Q: How can a nanobody hold a surface where acidic side chains lie close to arginines, prolines and a phenylalanine add greasy patches, and glycine-rich loops offer little but backbone? The target is a spondin domain-containing protein from bacteria.
Target sequence: MRKVFVLSLLMAFAASHSRLEAQSNARYSVTVTNLTKGQTFTPLIFATHTPAVRIFAPGTQASPQLQVLAEEGDPAMLAALLRGMTAEVREVVVAPNFLSPAVTATFQIMSGGAFSQLSVAAMLIPTNDAFAGLSGLTLPMGFDPVVVDLLAYDSGTEINDERCASIPGPSFAECGGPGGGARAGRGEGAVTVHNGMHGVGDMTRPLRDWRGPVARVTVQRVQ
Starting nanobody: QVQLQESGGGLVQAGGSLRLSCAASGNIKMIFIMGWYRQAPGKEREFVASIRRRGSTNYADSVKGRFTISRDNAKNTVYLQMNSLKPEDTAVYYCAVKGPRGDSEGTYYTYWGQGTQVTVSS

Computed backbone of the complex, before any changes:
Amino acid sequence: MRKVFVLSLLMAFAASHSRLEAQSNARYSVTVTNLTKGQTFTPLIFATHTPAVRIFAPGTQASPQLQVLAEEGDPAMLAALLRGMTAEVREVVVAPNFLSPAVTATFQIMSGGAFSQLSVAAMLIPTNDAFAGLSGLTLPMGFDPVVVDLLAYDSGTEINDERCASIPGPSFAECGGPGGGARAGRGEGAVTVHNGMHGVGDMTRPLRDWRGPVARVTVQRVQ
Amino acid sequence: QVQLQESGGGLVQAGGSLRLSCAASGNIKMIFIMGWYRQAPGKEREFVASIRRRGSTNYADSVKGRFTISRDNAKNTVYLQMNSLKPEDTAVYYCAVKGPRGDSEGTYYTYWGQGTQVTVSS
Repeated sequence: MRKVFVLSLLMAFAASHSRLEAQSNARYSVTVTNLTKGQTFTPLIFATHTPAVRIFAPGTQASPQLQVLAEEGDPAMLAALLRGMTAEVREVVVAPNFLSPAVTATFQIMSGGAFSQLSVAAMLIPTNDAFAGLSGLTLPMGFDPVVVDLLAYDSGTEINDERCASIPGPSFAECGGPGGGARAGRGEGAVTVHNGMHGVGDMTRPLRDWRGPVARVTVQRVQ
Repeated sequence: QVQLQESGGGLVQAGGSLRLSCAASGNIKMIFIMGWYRQAPGKEREFVASIRRRGSTNYADSVKGRFTISRDNAKNTVYLQMNSLKPEDTAVYYCAVKGPRGDSEGTYYTYWGQGTQVTVSS
């Protein structure tokens, strides 16, 4: 009788342990399509995290780390910040390549348990400080995919003069080479939705403009 | 592959000035940070100055107020204006550029120049 009780307790404990590990370890496939005809995404950053994390919010000022991502296309400072938040952030993944117009790419990221949200960011080039962003998408618990379209945002940290001297990047035809990347001026505004190019500078609006969403993200649990 | 071509090193009297330059060429998608490091005989390579793509600068304490870093992104070129040179500034000066490594960690690759000798006589 005592050995049967101990065996039943071990079976119940083992079952509970297996459920906790399955809930704490989920793998997601994140597929991103660049929906623009003339904007390239700098290396995408992905993070899985608790609801306590907000990499950006419309109506608030951009963090210094988001400012660097949005103005320079450099995700490294934001990645380092998020990886230092070990209680709130499960994993940070950075795309190895830029994502060209109309191109689709797929990435994998771990989550589970309290890490219930996905965030995504990348700069749009050639722009002064526009970025594609998703802050705090609830990850699906089941295996059916979830599709979300991402807007472009203005980080509010730089004046949008749309000039080659101010736009960083690889070679663009409008510039006859690489953009200069010098700041156009200090912006003190909040993060806002960016509905497209204004056509006030050197960038070719018919080529570089966008309307509505700039990216489609499909999130699917695969394990 | 990225190539770095450094110039402007040499021999100068204490209190003098030199201007270093370093042009990056090759298959470059984006350079986030350009900078200068130096190595004196028997010492480890040490940071001197860096400049981000949008012009934010950082300097070692030993050179603040004497050295000025600048960058021309259209030419992928970084400059170091060195004023009020001291014998302690004698070293091989290395250009460094940092861009995306292309890994999932979001780290930098760093390309190094060959170095240029700066000698400050007393």

A: It needs charge for the acids, greasy or aromatic cover for the prolines, and hydrogen bonds to exposed backbone. Numbering runs sequentially along each chain. In the starting model, CDR1 lays Lys29 and Met30 on the target's Phe98, and Phe32 on its Gly73 and Asp74. In CDR2, Arg52 forms salt bridges with target Glu72 and Asp74, and Arg54 does so with Glu158. In CDR3, Ser104 pairs with the backbone of target Val94, Glu105 forms a salt bridge with Arg83, and Tyr108 hydrogen-bonds to Asp74. These structures, and all the verdicts on binding that follow, are computed; none is a measurement. Each round edits the template, the best design so far, and edits carry forward only if the result is predicted to beat it.

Q: Round 1 edits CDR1 and CDR3 together: Phe32Ile/Gly102Lys/Tyr108Glu. What happens?

A: The set is predicted to be badly damaging, so the template stays. Phe32 covered target Gly73 and Asp74, Gly102 sat loosely near Pro96, and Tyr108 held Asp74 and rested on Ala76. The model places none of the replacements reliably. Losing two aromatic rings may contribute, but the three edits can't be separated.

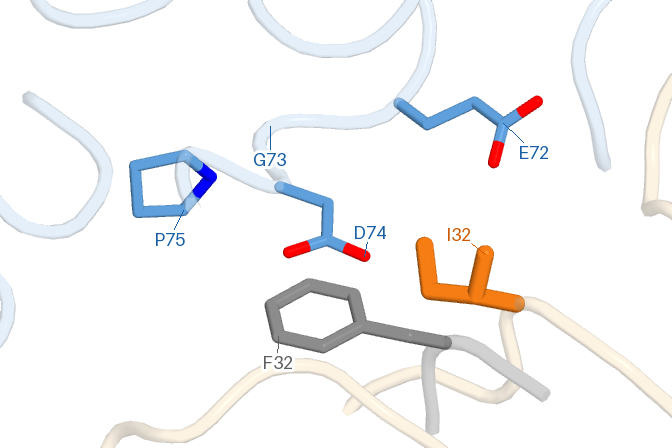
Close-up of Phe32Ile, with the old side chain gray, the new one orange, and target Glu72, Gly73, Asp74 and Pro75 blue. These views use one predicted model apiece and draw its polar contacts as dashes; the text counts only contacts that most of the models share.

Q: Round 2 is Arg52Tyr/Arg54Asp/Ser104Leu, two edits in CDR2 and one in CDR3?

A: By the model, this version is far less likely to bind. Arg52 paired with target Glu72 and Asp74; Arg54 paired with Glu158 and hydrogen-bonded to several backbone positions; Ser104 made backbone contacts with Arg83 and Val94. No new contact can be read with confidence. Asp54 would put negative charge among target acids, a plausible handicap, though its share of the loss is unknown. The template is unchanged.

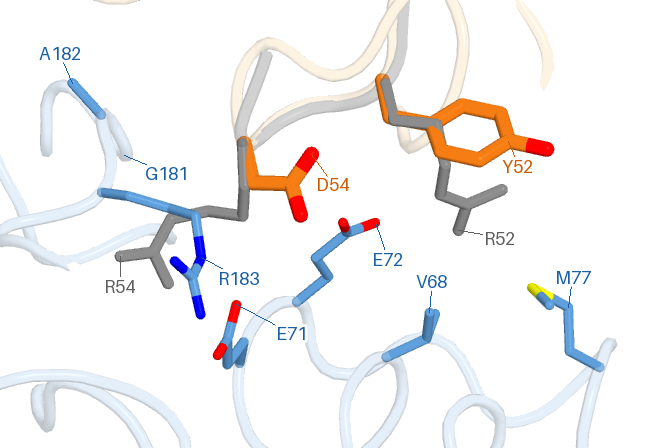
Close-up of Arg54Asp and Arg52Tyr, the variant laid onto the earlier design's pose, with target Val68, Glu71, Glu72, Met77, Gly181, Ala182 and Arg183.

Q: Round 3 touches all three loops: Phe32Trp/Arg54Lys/Ser104Leu?

A: This combination is predicted to be advantageous, and all three edits join the template. Trp32 still covers target Gly73 and Asp74, adds Pro43 and Pro75, and hydrogen-bonds to the backbone of Glu72. Lys54 keeps the salt bridge with Glu158 but fewer backbone bonds. Leu104 gives up a bond to Arg83, keeps the backbone pairing with Val94, and gains contact with Val93 and Pro96. The larger aromatic surface of Trp probably suits the prolines, but the gain belongs to the set.

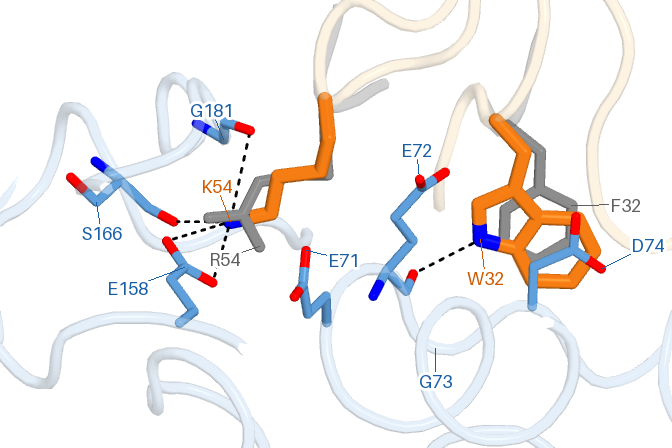
Close-up of Arg54Lys and Phe32Trp, with target Glu71, Glu72, Gly73, Asp74, Glu158, Ser166 and Gly181.

Q: Round 4 is a single CDR3 edit, Pro100Ile?

A: Much weaker binding is predicted, and Pro100 stays. It only grazed the target's Phe98, whereas Ile100 settles against Pro43. Elsewhere, Arg53 leaves Pro168 and Asn73, a framework residue, loses its contacts with Gly180. Those losses accompany the drop, but the contacts don't show why an edit at 100 causes them.

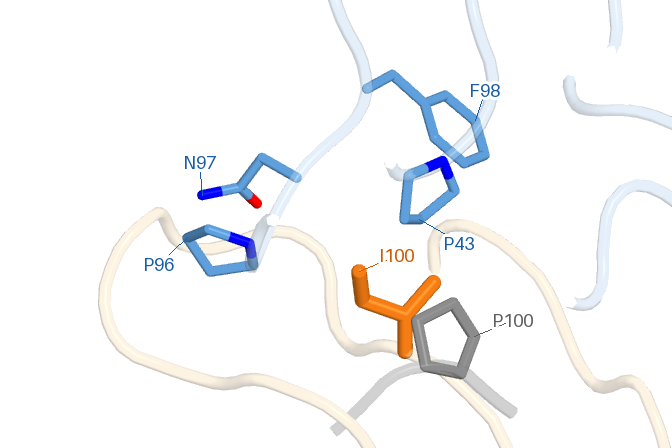
Close-up of Pro100Ile, with target Pro43, Pro96, Asn97 and Phe98.

Q: Round 5 combines Arg53Lys in CDR2 with Gly102Tyr and Leu104Tyr in CDR3?

A: Also predicted to be strongly damaging. Arg53 lay on target Pro168 and hydrogen-bonded to the backbone of Gly179, Gly102 was just within reach of Pro96, and Leu104 covered Val93 and Pro96. None of the three new side chains has a trustworthy placement. Tyrosine is far bulkier than glycine and may crowd position 102, but the round can't assign blame. The template holds.

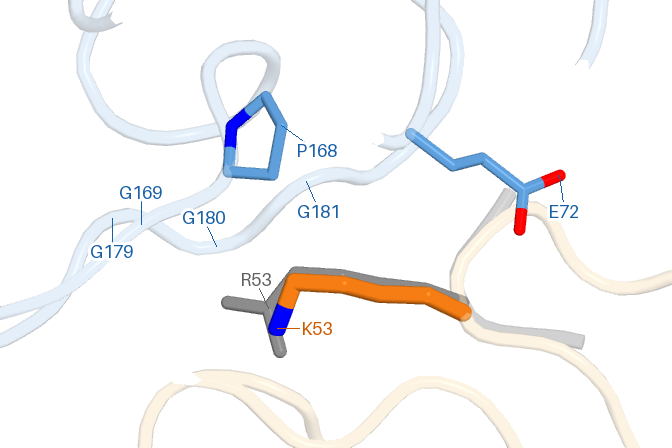
Close-up of Arg53Lys, with target Glu72, Pro168, Gly169, Gly179, Gly180 and Gly181.

Q: Round 6 stays in CDR3, with Gly102Ser/Asp103Pro/Tyr108Arg?

A: The model makes this one far less likely to bind, so the template stands. Arg108 replaces tyrosine's hydrogen bond with a salt bridge to target Asp74 and still lies on Ala76. Ser102 finds no lasting partner, and Pro103 swaps faint contacts around Ala95 for faint ones with Phe98 and Pro170. Meanwhile Leu104 loses Val93 and its pairing with Val94, and Glu105 loses a backbone bond to Arg83. Opposite charge at 108 apparently can't offset the rest.

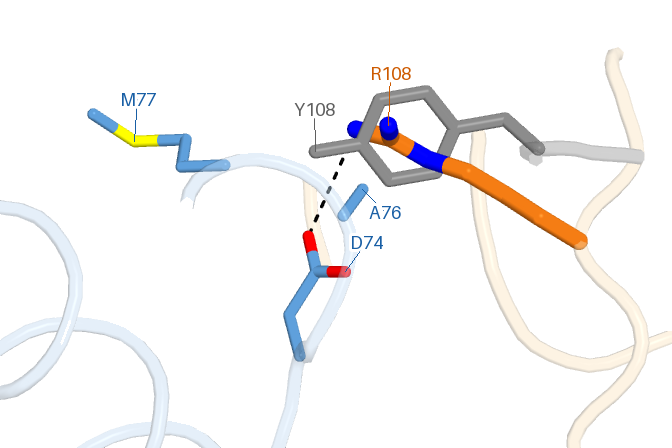
Close-up of Tyr108Arg, with target Asp74, Ala76 and Met77.

Q: Round 7 is Trp32Gln in CDR1 with Leu104Phe and Gly106Lys in CDR3?

A: Predicted binding is much weaker, and nothing carries forward. Trp32 spanned target Pro43, Gly73, Asp74 and Pro75; Leu104 covered Val93 and Pro96; Gly106 only skirted Ala76 and Val94. The replacements can't be placed confidently. Glutamine is polar and lacks a ring, so it is probably poorer cover for the prolines, though the other edits may matter as much.

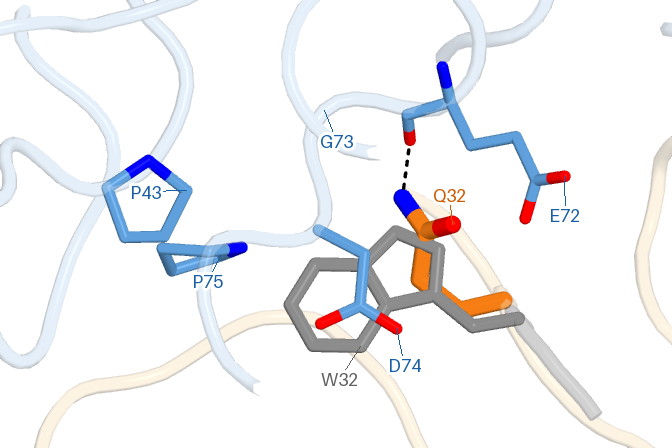
Close-up of Trp32Gln, with target Pro43, Glu72, Gly73, Asp74 and Pro75.

Q: Round 8 isolates position 108 in CDR3, with Tyr108Leu?

A: On its own, this edit is predicted to be severely damaging, and Tyr108 remains. Tyrosine hydrogen-bonds to target Asp74 and rests on Ala76; leucine keeps no lasting contact, and nearby Leu104 also comes away from Val93. A likely reason is that leucine has no polar group to bond with Asp74.

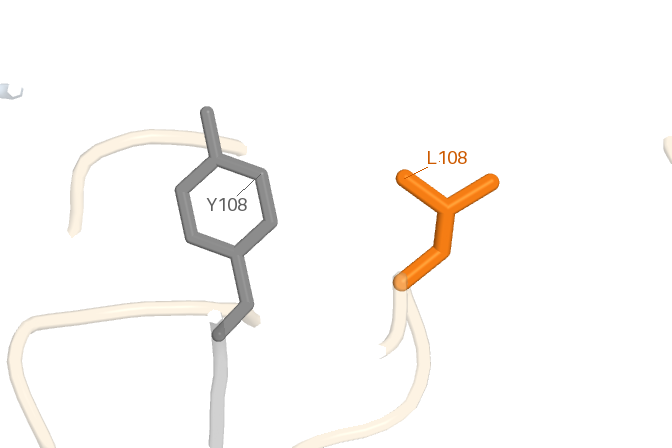
Close-up of Tyr108Leu, the old binder laid onto the new pose, with no target residue close enough to be drawn.

Q: Round 9 edits the three loops again: Trp32Phe/Lys54Arg/Leu104Pro?

A: The set is predicted to bind far more weakly than the template, which therefore stays. Phe32 keeps target Gly73 and Asp74 but loses both prolines and the bond to Glu72. Arg54 gains backbone bonds and a salt bridge with Glu71, yet sits near the like-charged Arg183. Pro104 drops Val93 and Pro96, keeps the pairing with Val94, and gains a bond to Arg83. The smaller ring at 32 may cost cover, but the contacts don't fully explain so large a fall.

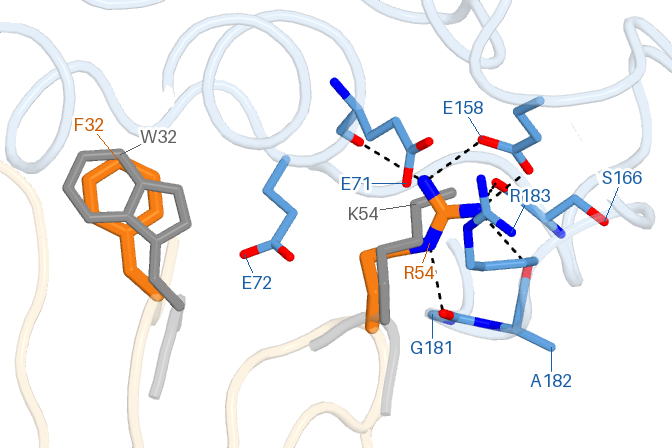
Close-up of Lys54Arg and Trp32Phe, with target Glu71, Glu72, Glu158, Ser166, Gly181, Ala182 and Arg183.

Q: Round 10 returns to CDR3 with Tyr108Val alone?

A: Severe damage is predicted, and the template keeps tyrosine. Val108 holds neither target Asp74 nor Ala76. Leu104 loses Val93 and its pairing with Val94, and Glu105 loses its backbone bond to Arg83; Pro100 gains only Phe98. Valine is small and nonpolar, so it probably can't replace either the ring or the hydrogen bond.

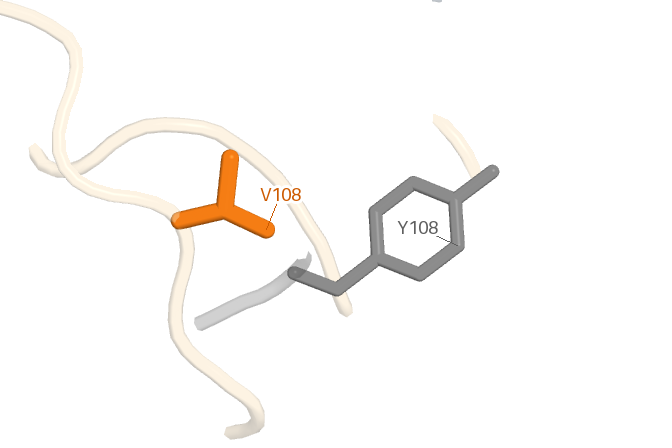
Close-up of Tyr108Val, the old binder laid onto the new pose, with no target residue close enough to be drawn.

Q: Round 11 joins Trp32Ser in CDR1 to Gly102Glu and Leu104Gly in CDR3?

A: The model rates this set much less likely to bind, leaving the template as it was. The old Trp32 covered target Pro43 and Pro75, Leu104 covered Val93 and Pro96, and Gly102 made only marginal contact. The new contacts are too uncertain to describe. Serine and glycine are much smaller than what they replace, so lost cover is a reasonable guess, with Glu102 a further unknown.

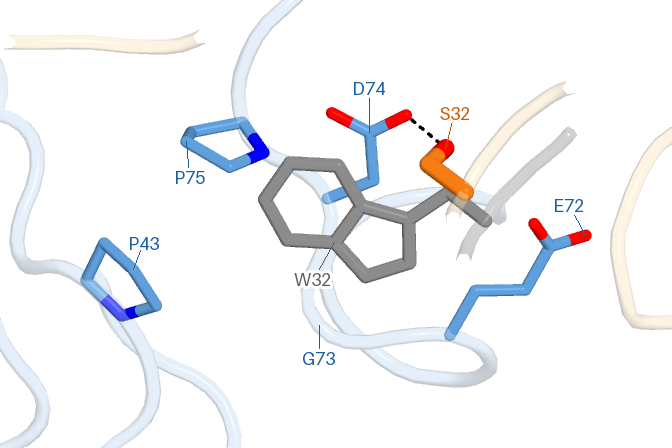
Close-up of Trp32Ser, with target Pro43, Glu72, Gly73, Asp74 and Pro75.

Q: Round 12 is Arg52His in CDR2 with Gly102Ser and Tyr108Arg in CDR3?

A: Binding is again predicted to be far weaker, so all three edits are dropped. Arg52 formed salt bridges with target Glu72 and Asp74, and Tyr108 also engaged Asp74; none of the replacements is placed with confidence. Histidine carries positive charge less reliably than arginine, which may weaken that pairing, but the other edits cloud the reading.

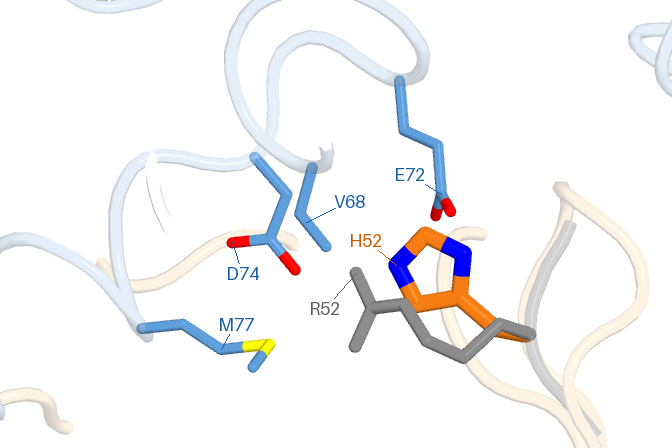
Close-up of Arg52His, the variant laid onto the earlier design's pose, with target Val68, Glu72, Asp74 and Met77.

Q: Round 13 changes one CDR2 residue, Arg53Leu?

A: Tighter binding is predicted, and Leu53 enters the template. Arg53 lay on target Pro168 and hydrogen-bonded to the backbone of Gly179. Leu53 gives up that bond, stays on Pro168, and adds contact with Glu72 and Gly181. Trp32 also reaches Glu72, and Lys54 gains a backbone bond there. Leucine's greasy side chain probably suits the proline better.

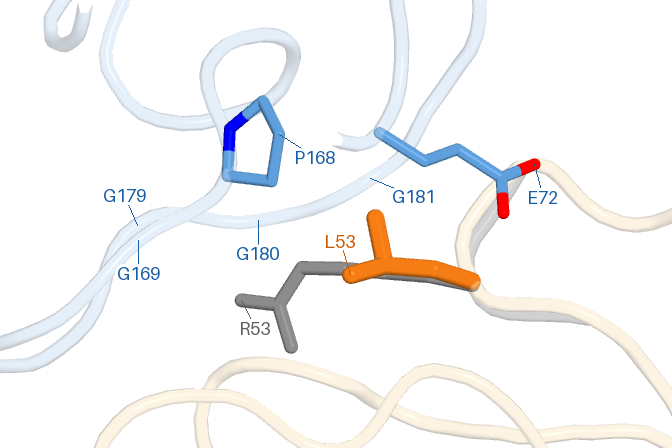
Close-up of Arg53Leu, with target Glu72, Pro168, Gly169, Gly179, Gly180 and Gly181.

Q: Round 14 replaces three neighbors in CDR2: Arg52Phe/Leu53Asn/Lys54Tyr?

A: This is predicted to be highly damaging, and the template is kept. Arg52 paired with target Glu72 and Asp74, Lys54 with Glu158, and Leu53 covered Pro168. The model offers no dependable placement for the new trio. Removing two positive charges that face acids is a likely cost, though Asn53 may add to it.

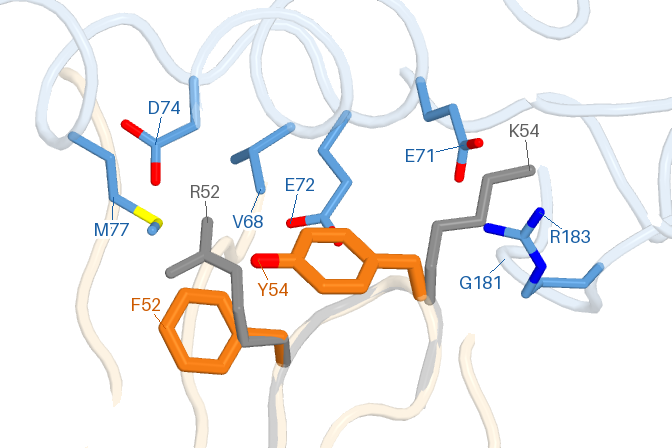
Close-up of Lys54Tyr and Arg52Phe, the variant laid onto the earlier design's pose, with target Val68, Glu71, Glu72, Asp74, Met77, Gly181 and Arg183.

Q: Round 15 takes one edit from each loop: Met30Phe/Arg52Gly/Glu105Asp?

A: By the model, binding becomes much less likely, and the template doesn't change. Phe30 leaves target Phe98 but reaches Pro170 and Pro178. Gly52 hardly meets Glu72, and Asp105 loses Arg83 altogether. The nanobody settles differently: Trp32 gains Phe98, while Lys29 loses it and Asn73 loses Gly180. The missing salt bridges at 52 and 105 plausibly outweigh the new contacts.

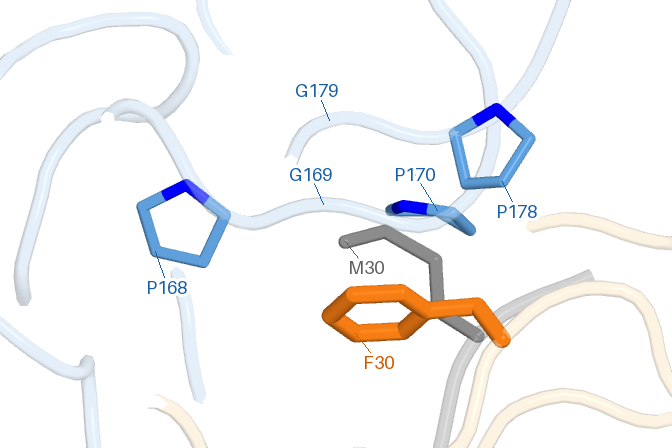
Close-up of Met30Phe, the old binder laid onto the new pose, with target Pro168, Gly169, Pro170, Pro178 and Gly179.

Q: Round 16 also spans the loops, with Met30Ile/Lys54His/Tyr108Leu?

A: A large loss is predicted, and none of the edits is kept. Met30 lay on target Phe98 and Pro168, Lys54 paired with Glu158, and Tyr108 bonded to Asp74. The replacements have no reliable positions. Tyr108Leu alone was already predicted to be very harmful, so it may account for much of this, leaving the other two unresolved.

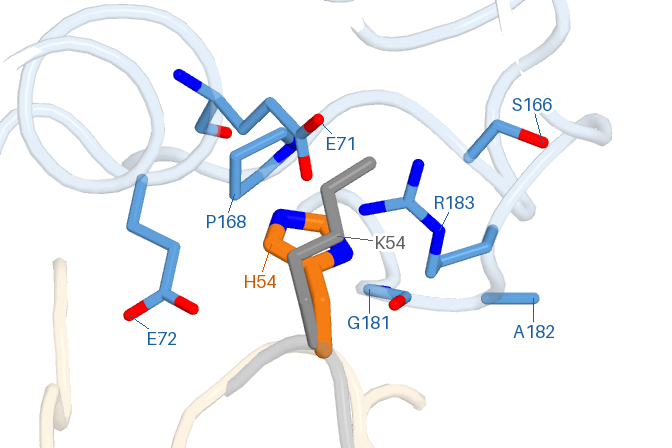
Close-up of Lys54His, the variant laid onto the earlier design's pose, with target Glu71, Glu72, Ser166, Pro168, Gly181, Ala182 and Arg183.

Q: Round 17 tests Leu104Pro in CDR3 by itself?

A: It is predicted to be tolerated, with binding about the same, so the template keeps Leu104. Pro104 loses target Val93 and Pro96 but gains a backbone bond to Arg83 and preserves the pairing with Val94. Lys54 loses its backbone bond to Glu72. The gains and losses may roughly cancel.

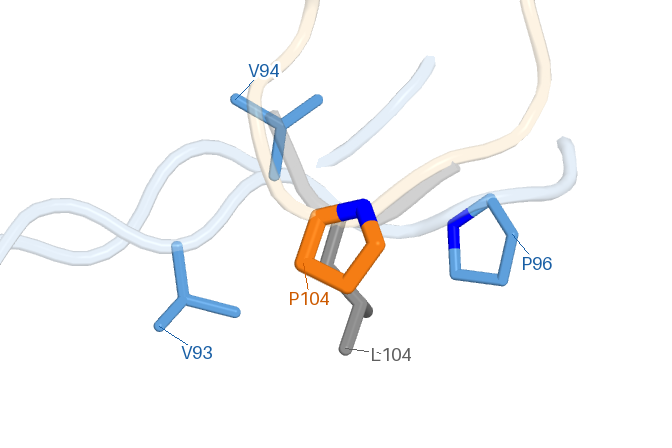
Close-up of Leu104Pro, with target Val93, Val94 and Pro96.

Q: Which design is best after the last round?

A: The template with Phe32Trp/Arg53Leu/Arg54Lys/Ser104Leu, which is predicted to bind far more tightly than the start.
Final nanobody: QVQLQESGGGLVQAGGSLRLSCAASGNIKMIWIMGWYRQAPGKEREFVASIRLKGSTNYADSVKGRFTISRDNAKNTVYLQMNSLKPEDTAVYYCAVKGPRGDLEGTYYTYWGQGTQVTVSS

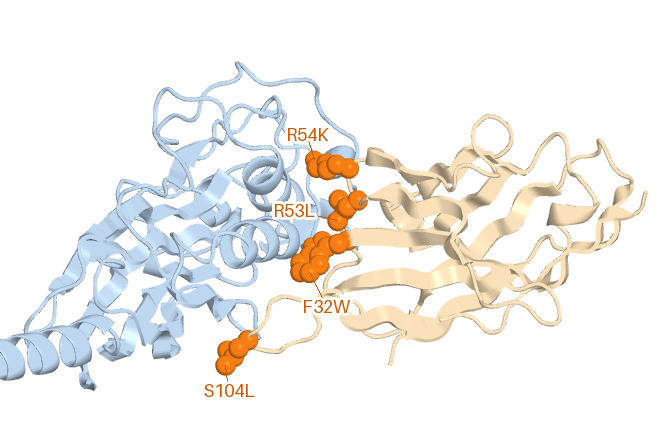
The whole final complex, with the target pale blue, the nanobody pale orange, and the side chains that differ from the start shown as orange spheres.

Q: What does this target want from a binder?

A: The predictions most clearly favor tyrosine at 108, facing target Asp74 and Ala76: leucine and valine each failed alone, and arginine failed in combinations despite a salt bridge. At 53, leucine beside Pro168 is favored over arginine in a direct comparison.

Other lessons are less certain because edits came together. A broad aromatic at 32 suits the prolines and Gly73; tryptophan arrived in a winning set, and sets with small or polar replacements fared badly. Position 52 seems to want arginine for Glu72 and Asp74, and 54 a positive charge near Glu158. Glu105 is worth keeping opposite Arg83. At 104, leucine and proline are predicted to be equivalent, so the shared backbone pairing with Val94 may matter more than the side chain.

The predictions advise against Pro100Ile, and they give no support for replacing Gly102, though it was never tested alone. Above all, avoid giving up the charge pairs with the target's acids, or trading Tyr108 for a side chain that merely fills space.